Fitting a nanobody to a cofactor biosynthesis protein

How does a binder grip a surface where acids, bases, exposed backbone and nonpolar side chains lie close together? Each polar group it covers loses water and needs a partner in return. That is the problem at this site on a dinitrogenase iron-molybdenum cofactor biosynthesis domain-containing protein from Heliobacteriaceae. All structures and outcomes here are computed predictions, not laboratory measurements.

Target, possibly one domain of the protein: MSILAIPVEGAQVCDHFGHSKSFAFIRLEDGKIVNQEILPTPTMQNRHEEFPLWFSSKQVDAVIVVRIGGGVYKTLKQKGMEIFKTSPASLEEAVQRFVQNTLDKVQEDELVSCGHKHH

Starting nanobody: DVQLQASGGGSVQAGGSLRLSCVASQNILTSYNMGWYRQVPGSQRERVALINDEVIVYAGSVEGRFTISRDNAKNSIYLQMNNLKPEDSAVYYCRARNYRSYWGQGTQVTVSS

Structure prediction before any mutation:
């Protein structure tokens, strides 16, 4: 059993983690989706502190993103979550890529290269 | 496939201690997130503790009472459970996770009043 958090806009993975208005929470068992829940992103005063708390309350194991800021990356990693990157995709396709082990982990040094100004 | 074997469960009076052990079939402790989970009937499994190369994380309900540790030479993780309470009674599972999850067989912990 694994629990994924994925920023979404409609049926698509949202390009910007920090600006997503909704997140999909996907429960996987044996590579199959057994539960899916799409929730609006809560209003947050400090995203670096509040995203990890929210995802921990959902027992999130991994996050799938197109892009993510270095600050929230670090705080999610500090809570024991892994962060994977995907090219632009539908929600369903991103989950299948994760299940098939075709996604790379986000590396800390690539976030430094991409800058730290986040929306 | 990674195989995990958990042991060390049993019955104990409230305030007592137990130590759980989990041995992995492969040398994986440095590449996986290792954890302990517990489940009571009718509920979802919940994370009790996690250890990797960067962090150790505890559930709030066990912080200060439980200690996760690892021994890479023995390919094992442990959960030292002190000051046990009746609400700690559950089946405990060890887990190895990267992109996939591997689970050990459960070991029963029963804490009587």
């Amino acid at each position: 059993m694994s629990i994924l958090a994925i920023p979404v806009e409609g049926a698509q993975v949202c390009d910007h983690f920090g600006h997503s208005k909704s997140f999909a929470f996907i429960r996987l068992e044996d590579g199959k989706i057994v539960n899916q829940e799409i929730l609006p992103t809560p209003t947050m005063q400090n995203r670096h502190e509040e995203f990890p708390l929210w995802f921990s309350s959902k027992q999130v194991d991994a996050v799938i993103v197109v892009r993510i800021g270095g600050g929230v990356y670090k705080t999610l990693k500090q809570k024991g979550m892994e962060i994977f990157k995907t090219s632009p995709a539908s929600l369903e396709e991103a989950v299948q890529r994760f299940v098939q082990n075709t996604l790379d982990k986000v590396q800390e040094d690539e976030l430094v290269s991409c800058g730290h100004k986040h929306h | 496939d990674v195989q995990l074997q958990a042991s060390g469960g049993g019955s104990v009076q409230a305030g007592g201690s137990l130590r759980l052990s989990c041995v992995a079939s492969q040398n994986i402790l440095t590449s996986y997130n290792m954890g302990w989970y517990r489940q009571v009937p009718g509920s979802q499994r919940e994370r009790v503790a996690l250890i990797n190369d960067e962090v150790i994380v505890y559930a709030g309900s066990v912080e200060g009472r439980f200690t996760i540790s690892r021994d890479n030479a023995k390919n094992s993780i442990y959960l030292q459970m002190n000051n046990l309470k009746p609400e700690d009674s559950a089946v405990y599972y060890c887990r190895a996770r990267n992109y996939r999850s591997y689970w050990g067989q459960g070991t029963q912990v029963t804490v009587s009043s």

Numbering runs sequentially along each chain, without an antibody scheme. At the start, binder R95 and R97 form salt bridges with target D61, binder E54 pairs with target K77, and binder R47 hydrogen bonds to the backbone of target K79. Each design makes one substitution in the current lead, the best binder so far, and is compared with it.

Is Y99R, in CDR3, a predicted upgrade over the starting nanobody?

Result: Yes, it's an upgrade. The tyrosine only rests against target N101. Arginine packs against target F84 and N101 and hydrogen bonds to N101 and the L103 backbone, so its reach and polar tip seem to suit this loop. Y99R joins the current lead.

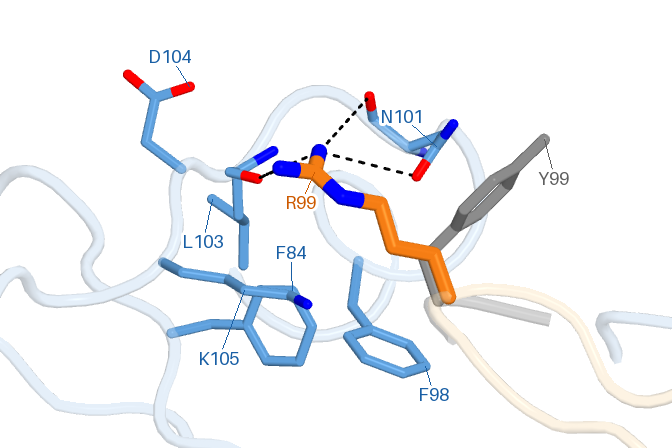
Y99R, with the old side chain gray, the new one orange, and target residues including F84, N101 and L103 blue. These views use one predicted model apiece and draw its polar contacts as dashes; the discussion ignores those that don't recur across predictions.

What does S101L, in CDR3, do to the modelled strength of the complex?

Result: Weakens it. The serine just grazes target M1 and S2, and with leucine the binding pose becomes uncertain. A larger, greasy side chain may fit poorly beside the target's N terminus.

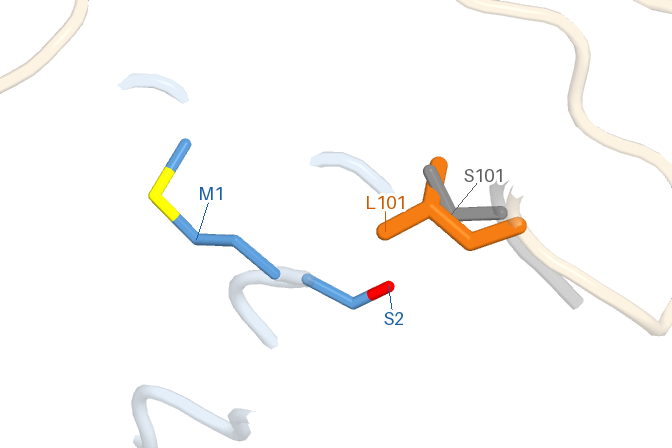
S101L overlaid on the earlier design's pose, beside target M1 and S2.

Is the nanobody expected to be a worse binder after V57Q, in CDR2?

Result: Yes, it is predicted to bind worse. Valine lies against target K79, in a helix, while the glutamine variant cannot be placed reliably. A polar amide may be a poor replacement for that compact packing.

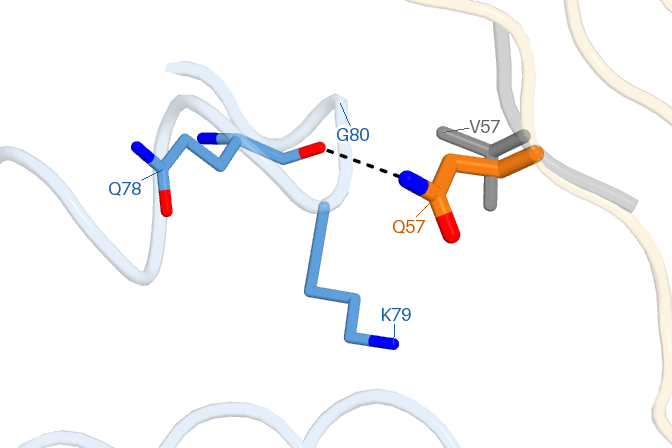
V57Q near target Q78, K79 and G80.

Does R95W, in CDR3, favour or disfavour predicted binding?

Result: Disfavours it, strongly. Arginine both pairs with target D61 and hydrogen bonds to the backbone of target M1. Tryptophan gives no dependable pose, plausibly because it removes the charge and adds a rigid ring.

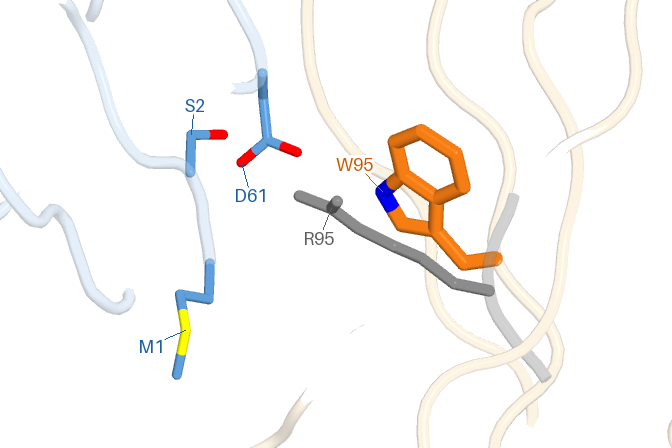
R95W near target M1, S2 and D61.

Up, down, or flat: computed binding after V57I?

Result: Down. Isoleucine keeps valine's nonpolar character, yet the packing on target K79 gives way to an uncertain arrangement. The contacts do not explain why so small a change matters.

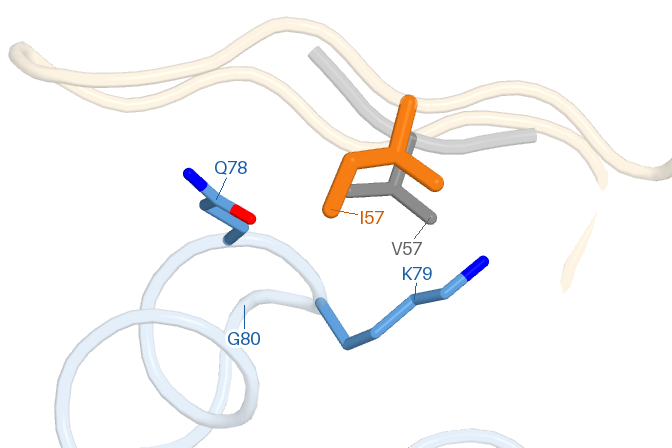
V57I beside target Q78, K79 and G80.

Is R97K, in CDR3, an upgrade over the current lead for predicted binding?

Result: No, it's a downgrade. Besides its packing and salt bridge with target D61, arginine hydrogen bonds to the target backbone at D61 and G80. Lysine leaves the pose in doubt, which suggests that positive charge alone is not enough here.

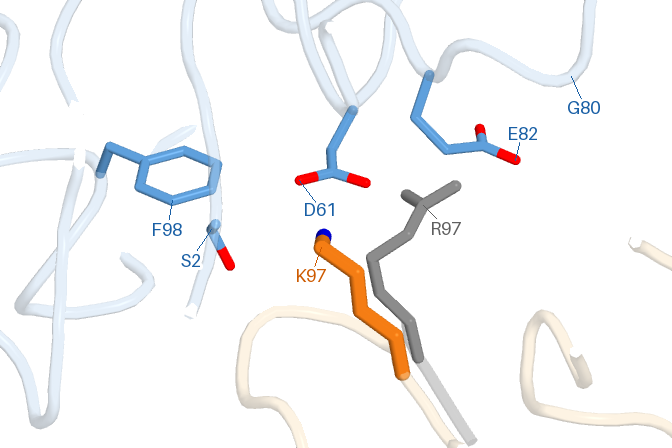
R97K among target D61, G80 and E82.

What does R99L do to the computed strength of the complex?

Result: Weakens it. Leucine still packs against target F84 and N101 but loses the hydrogen bonds to N101 and the L103 backbone. Those bonds are therefore a likely source of arginine's advantage.

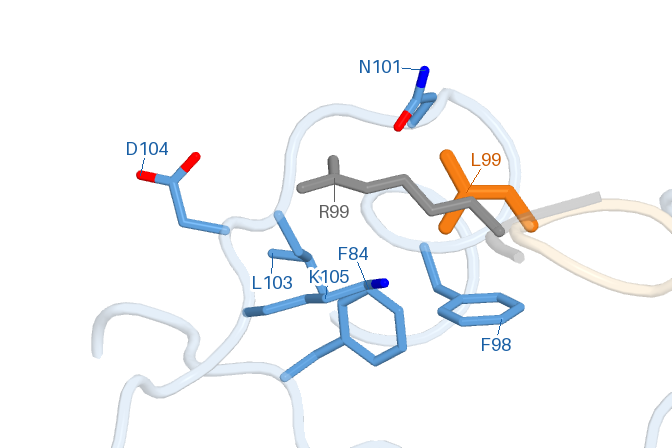
R99L near target F84, N101 and L103.

Does L50W, in CDR2, make a worse predicted binder than the current lead?

Result: Yes, it is modelled as worse. Leucine only brushes target G80, and the tryptophan variant has no clear placement. Light contact need not mean there is room for a large ring.

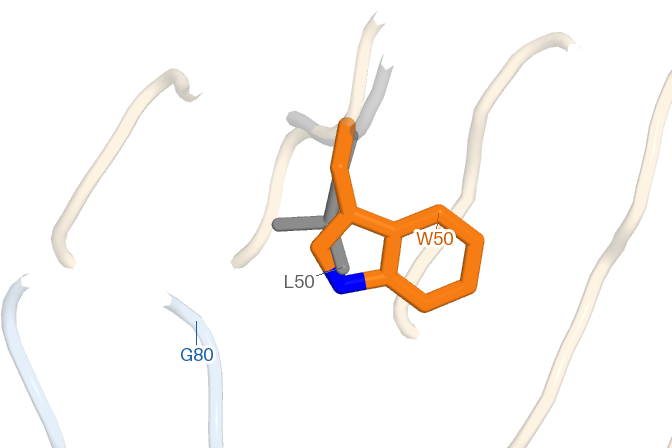
L50W beside target G80.

Is R95Q expected to favour binding or disfavour it?

Result: Disfavours it. Glutamine can donate hydrogen bonds but cannot replace arginine's salt bridge with target D61, and the pose becomes unreliable. This points to a need for the charge.

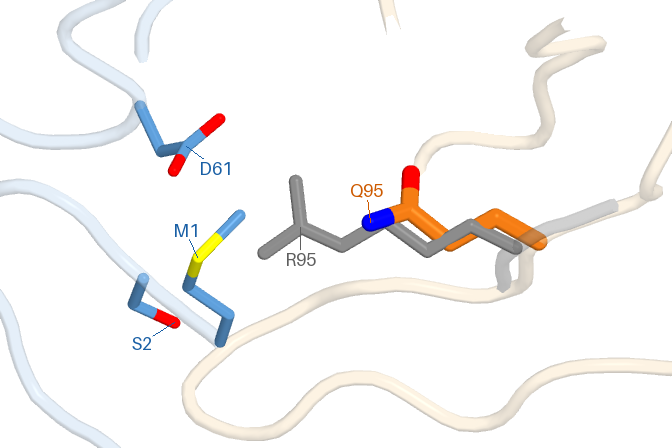
R95Q with target M1, S2 and D61.

Up, down, or flat: modelled binding after N33R, in CDR1?

Result: Far down. Asparagine hydrogen bonds to target E82, on a strand. Arginine looks like a natural partner for that acid, but no convincing pose emerges, perhaps because it is too long for the space.

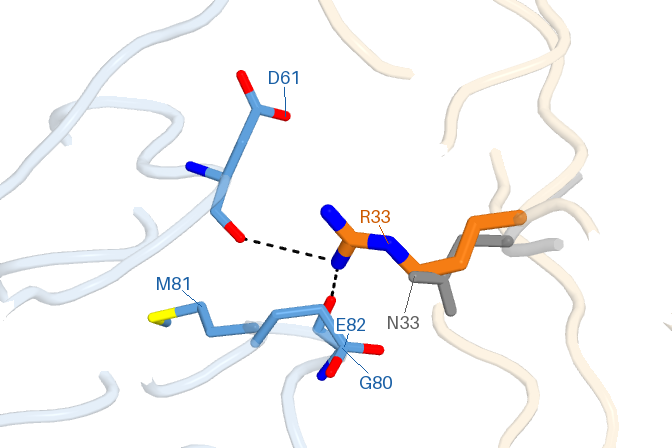
N33R near target D61, G80 and E82.

Is R95Y a predicted upgrade over the current lead?

Result: No, it's a large downgrade. Arginine's links to target M1 and D61 give way to an unsettled interface. Both aromatic replacements fare worse than glutamine, so bulk may compound the loss of charge.

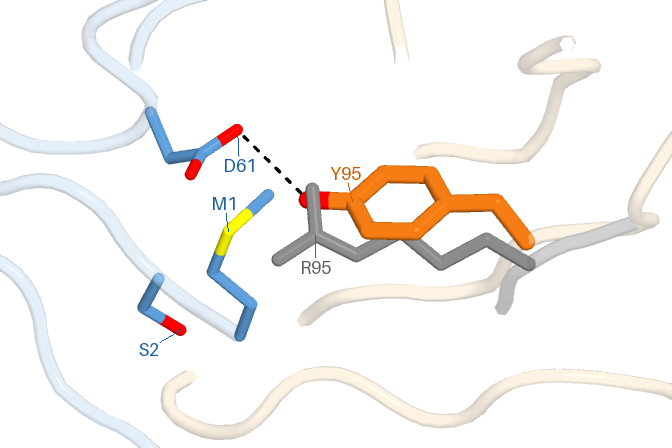
R95Y beside target M1, S2 and D61.

What does N33K do to the expected strength of the complex?

Result: Weakens it greatly. In place of asparagine's hydrogen bond to target E82, lysine yields no trustworthy arrangement. Once again, a complementary charge on a long side chain does not help.

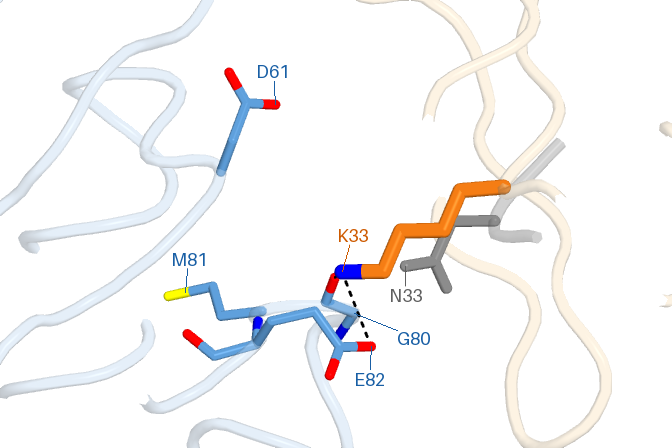
N33K near target D61, G80 and E82.

Is the nanobody predicted to be a worse binder after N33E?

Result: Yes, far worse. Glutamate would put an acid beside target E82, asparagine's partner, and the pose is uncertain. Repulsion may contribute, but since both charges fail here, length is the likelier shared problem.

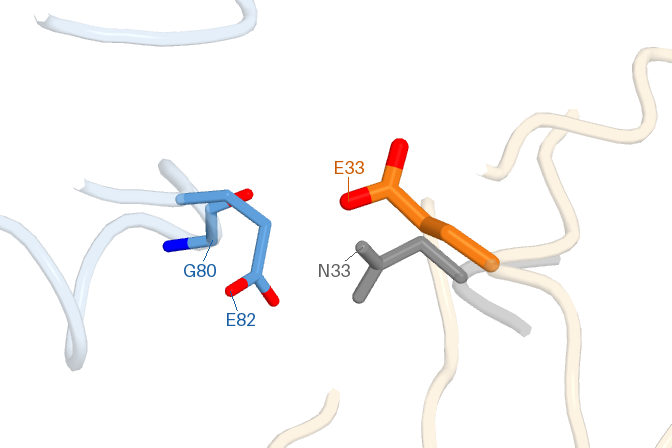
N33E beside target G80 and E82.

Does L50T favour or disfavour modelled binding?

Result: Disfavours it. Leucine's slight touch on target G80 disappears, and threonine makes no lasting contact with the target. With tryptophan also worse, the position seems to suit a medium-sized nonpolar side chain.

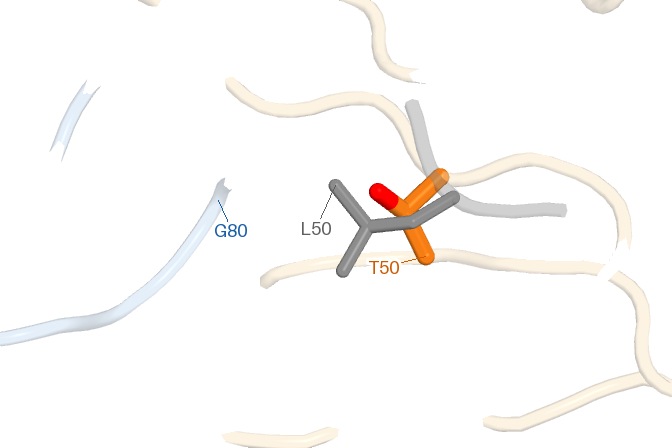
L50T near target G80.

Up, down, or flat: predicted binding after V55Q, in CDR2?

Result: Down. Valine sits against Q78 on the target's helix, whereas the glutamine variant cannot be positioned with confidence. As at binder position 57, compact nonpolar packing may serve better than a flexible amide.

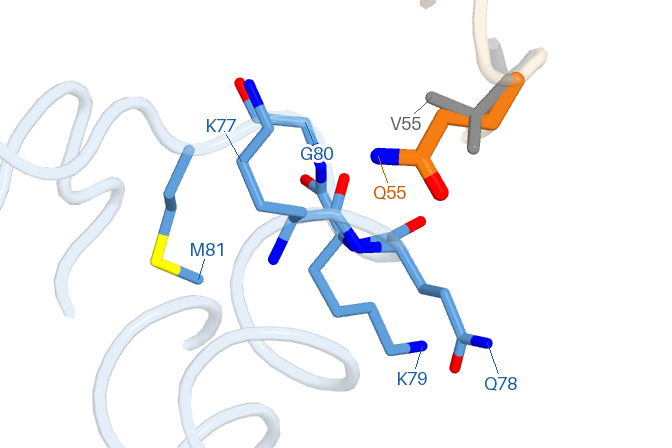
V55Q overlaid on the earlier design's pose, near target K77, Q78 and K79.

Is R97W an upgrade over the current lead for computed binding?

Result: Yes, a large upgrade. Arginine's salt bridge and backbone hydrogen bonds go, and tryptophan packs across target D61, A62 and E82. A broad, flat ring apparently covers this patch better than either arginine or lysine, while binder R95 remains available to balance the charge of target D61. R97W joins Y99R in the current lead.

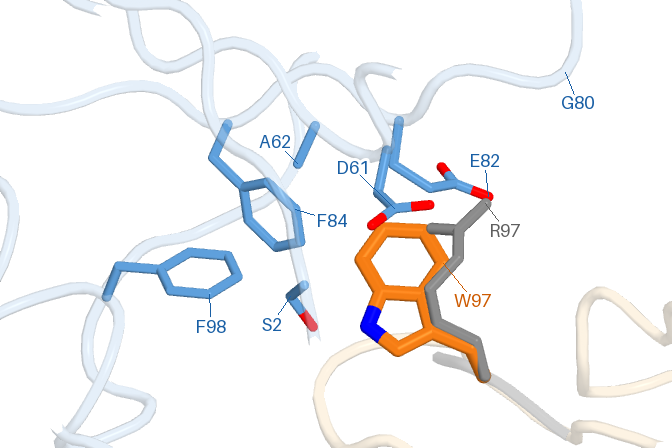
R97W among target S2, D61, A62 and E82.

What does N33T do to the predicted strength of the complex?

Result: Strengthens it greatly. The hydrogen bond to target E82 is lost, and threonine has no consistent target contact of its own. Elsewhere, binder framework residue R47 gains a salt bridge with target D61, packs against target Q59 and hydrogen bonds to its backbone. The small side chain may let the nanobody settle differently, though the contacts do not show how. N33T is carried forward.

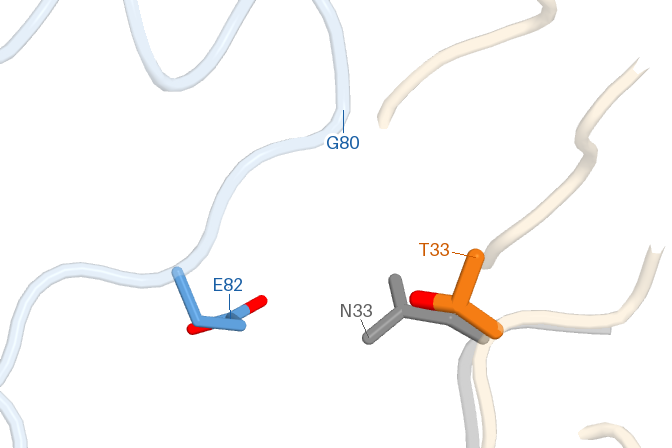
N33T near target G80 and E82.

Is the nanobody expected to be a worse binder after S101T?

Result: No, it is predicted to bind about the same. In the current lead, serine packs against target M1 and hydrogen bonds to its backbone, and threonine does likewise. The extra methyl group brings no evident benefit, so serine stays.

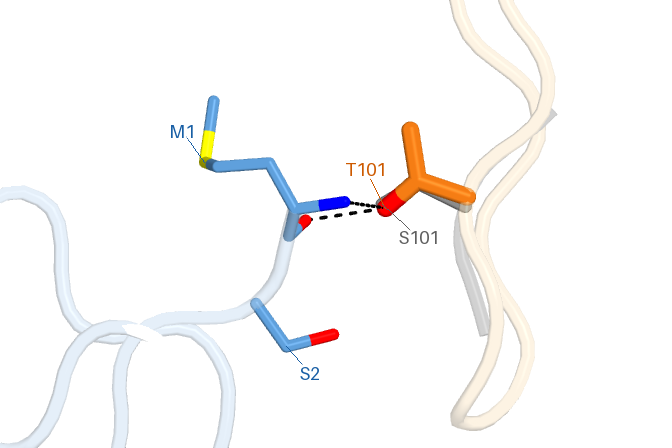
S101T beside target M1 and S2.

The best design overall combines N33T, R97W and Y99R. It is predicted to bind far better than the starting nanobody, and its interface is modelled with confidence.

Final nanobody: DVQLQASGGGSVQAGGSLRLSCVASQNILTSYTMGWYRQVPGSQRERVALINDEVIVYAGSVEGRFTISRDNAKNSIYLQMNNLKPEDSAVYYCRAWNRRSYWGQGTQVTVSS

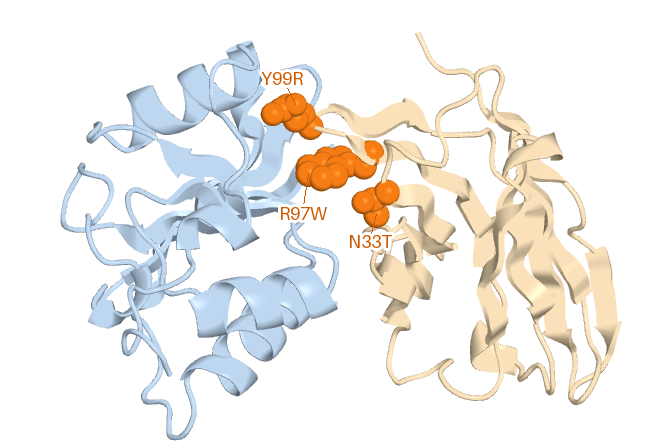
The whole final complex, with the target pale blue, the binder pale orange, and the side chains changed by N33T, R97W and Y99R as orange spheres.

What does this target want from a binder? The predictions favour a CDR3 that divides the work among charge, packing and hydrogen bonding. Binder R95 supplies the charge for target D61 and bonds to the M1 backbone. Binder W97 covers target D61, A62 and E82, and in the final complex also hydrogen bonds to target S2. Binder R99 lies along target F84, F98 and N101 while bonding to N101 and the L103 backbone. At binder position 101, a small hydroxyl side chain suits target M1.

Around that core, the predictions favour threonine at binder position 33, leucine at 50, and valines at 55 and 57 against the target's helix. The framework contributes too, although these positions are untested: binder Q44 meets target R27, binder R45 and R47 meet target Q59, R47 also pairs with target D61, and binder W103 rests on target M1.

In the binder, the predictions argue against long charged side chains at 33, uncharged and especially aromatic replacements at 95, lysine at 97, and leucine at 99 or 101. They also disfavour tryptophan or threonine at 50, glutamine at 55 or 57, and even isoleucine at 57. An acid on this target does not always call for a base opposite it, since at binder positions 33 and 97 shape appears to count for more than charge.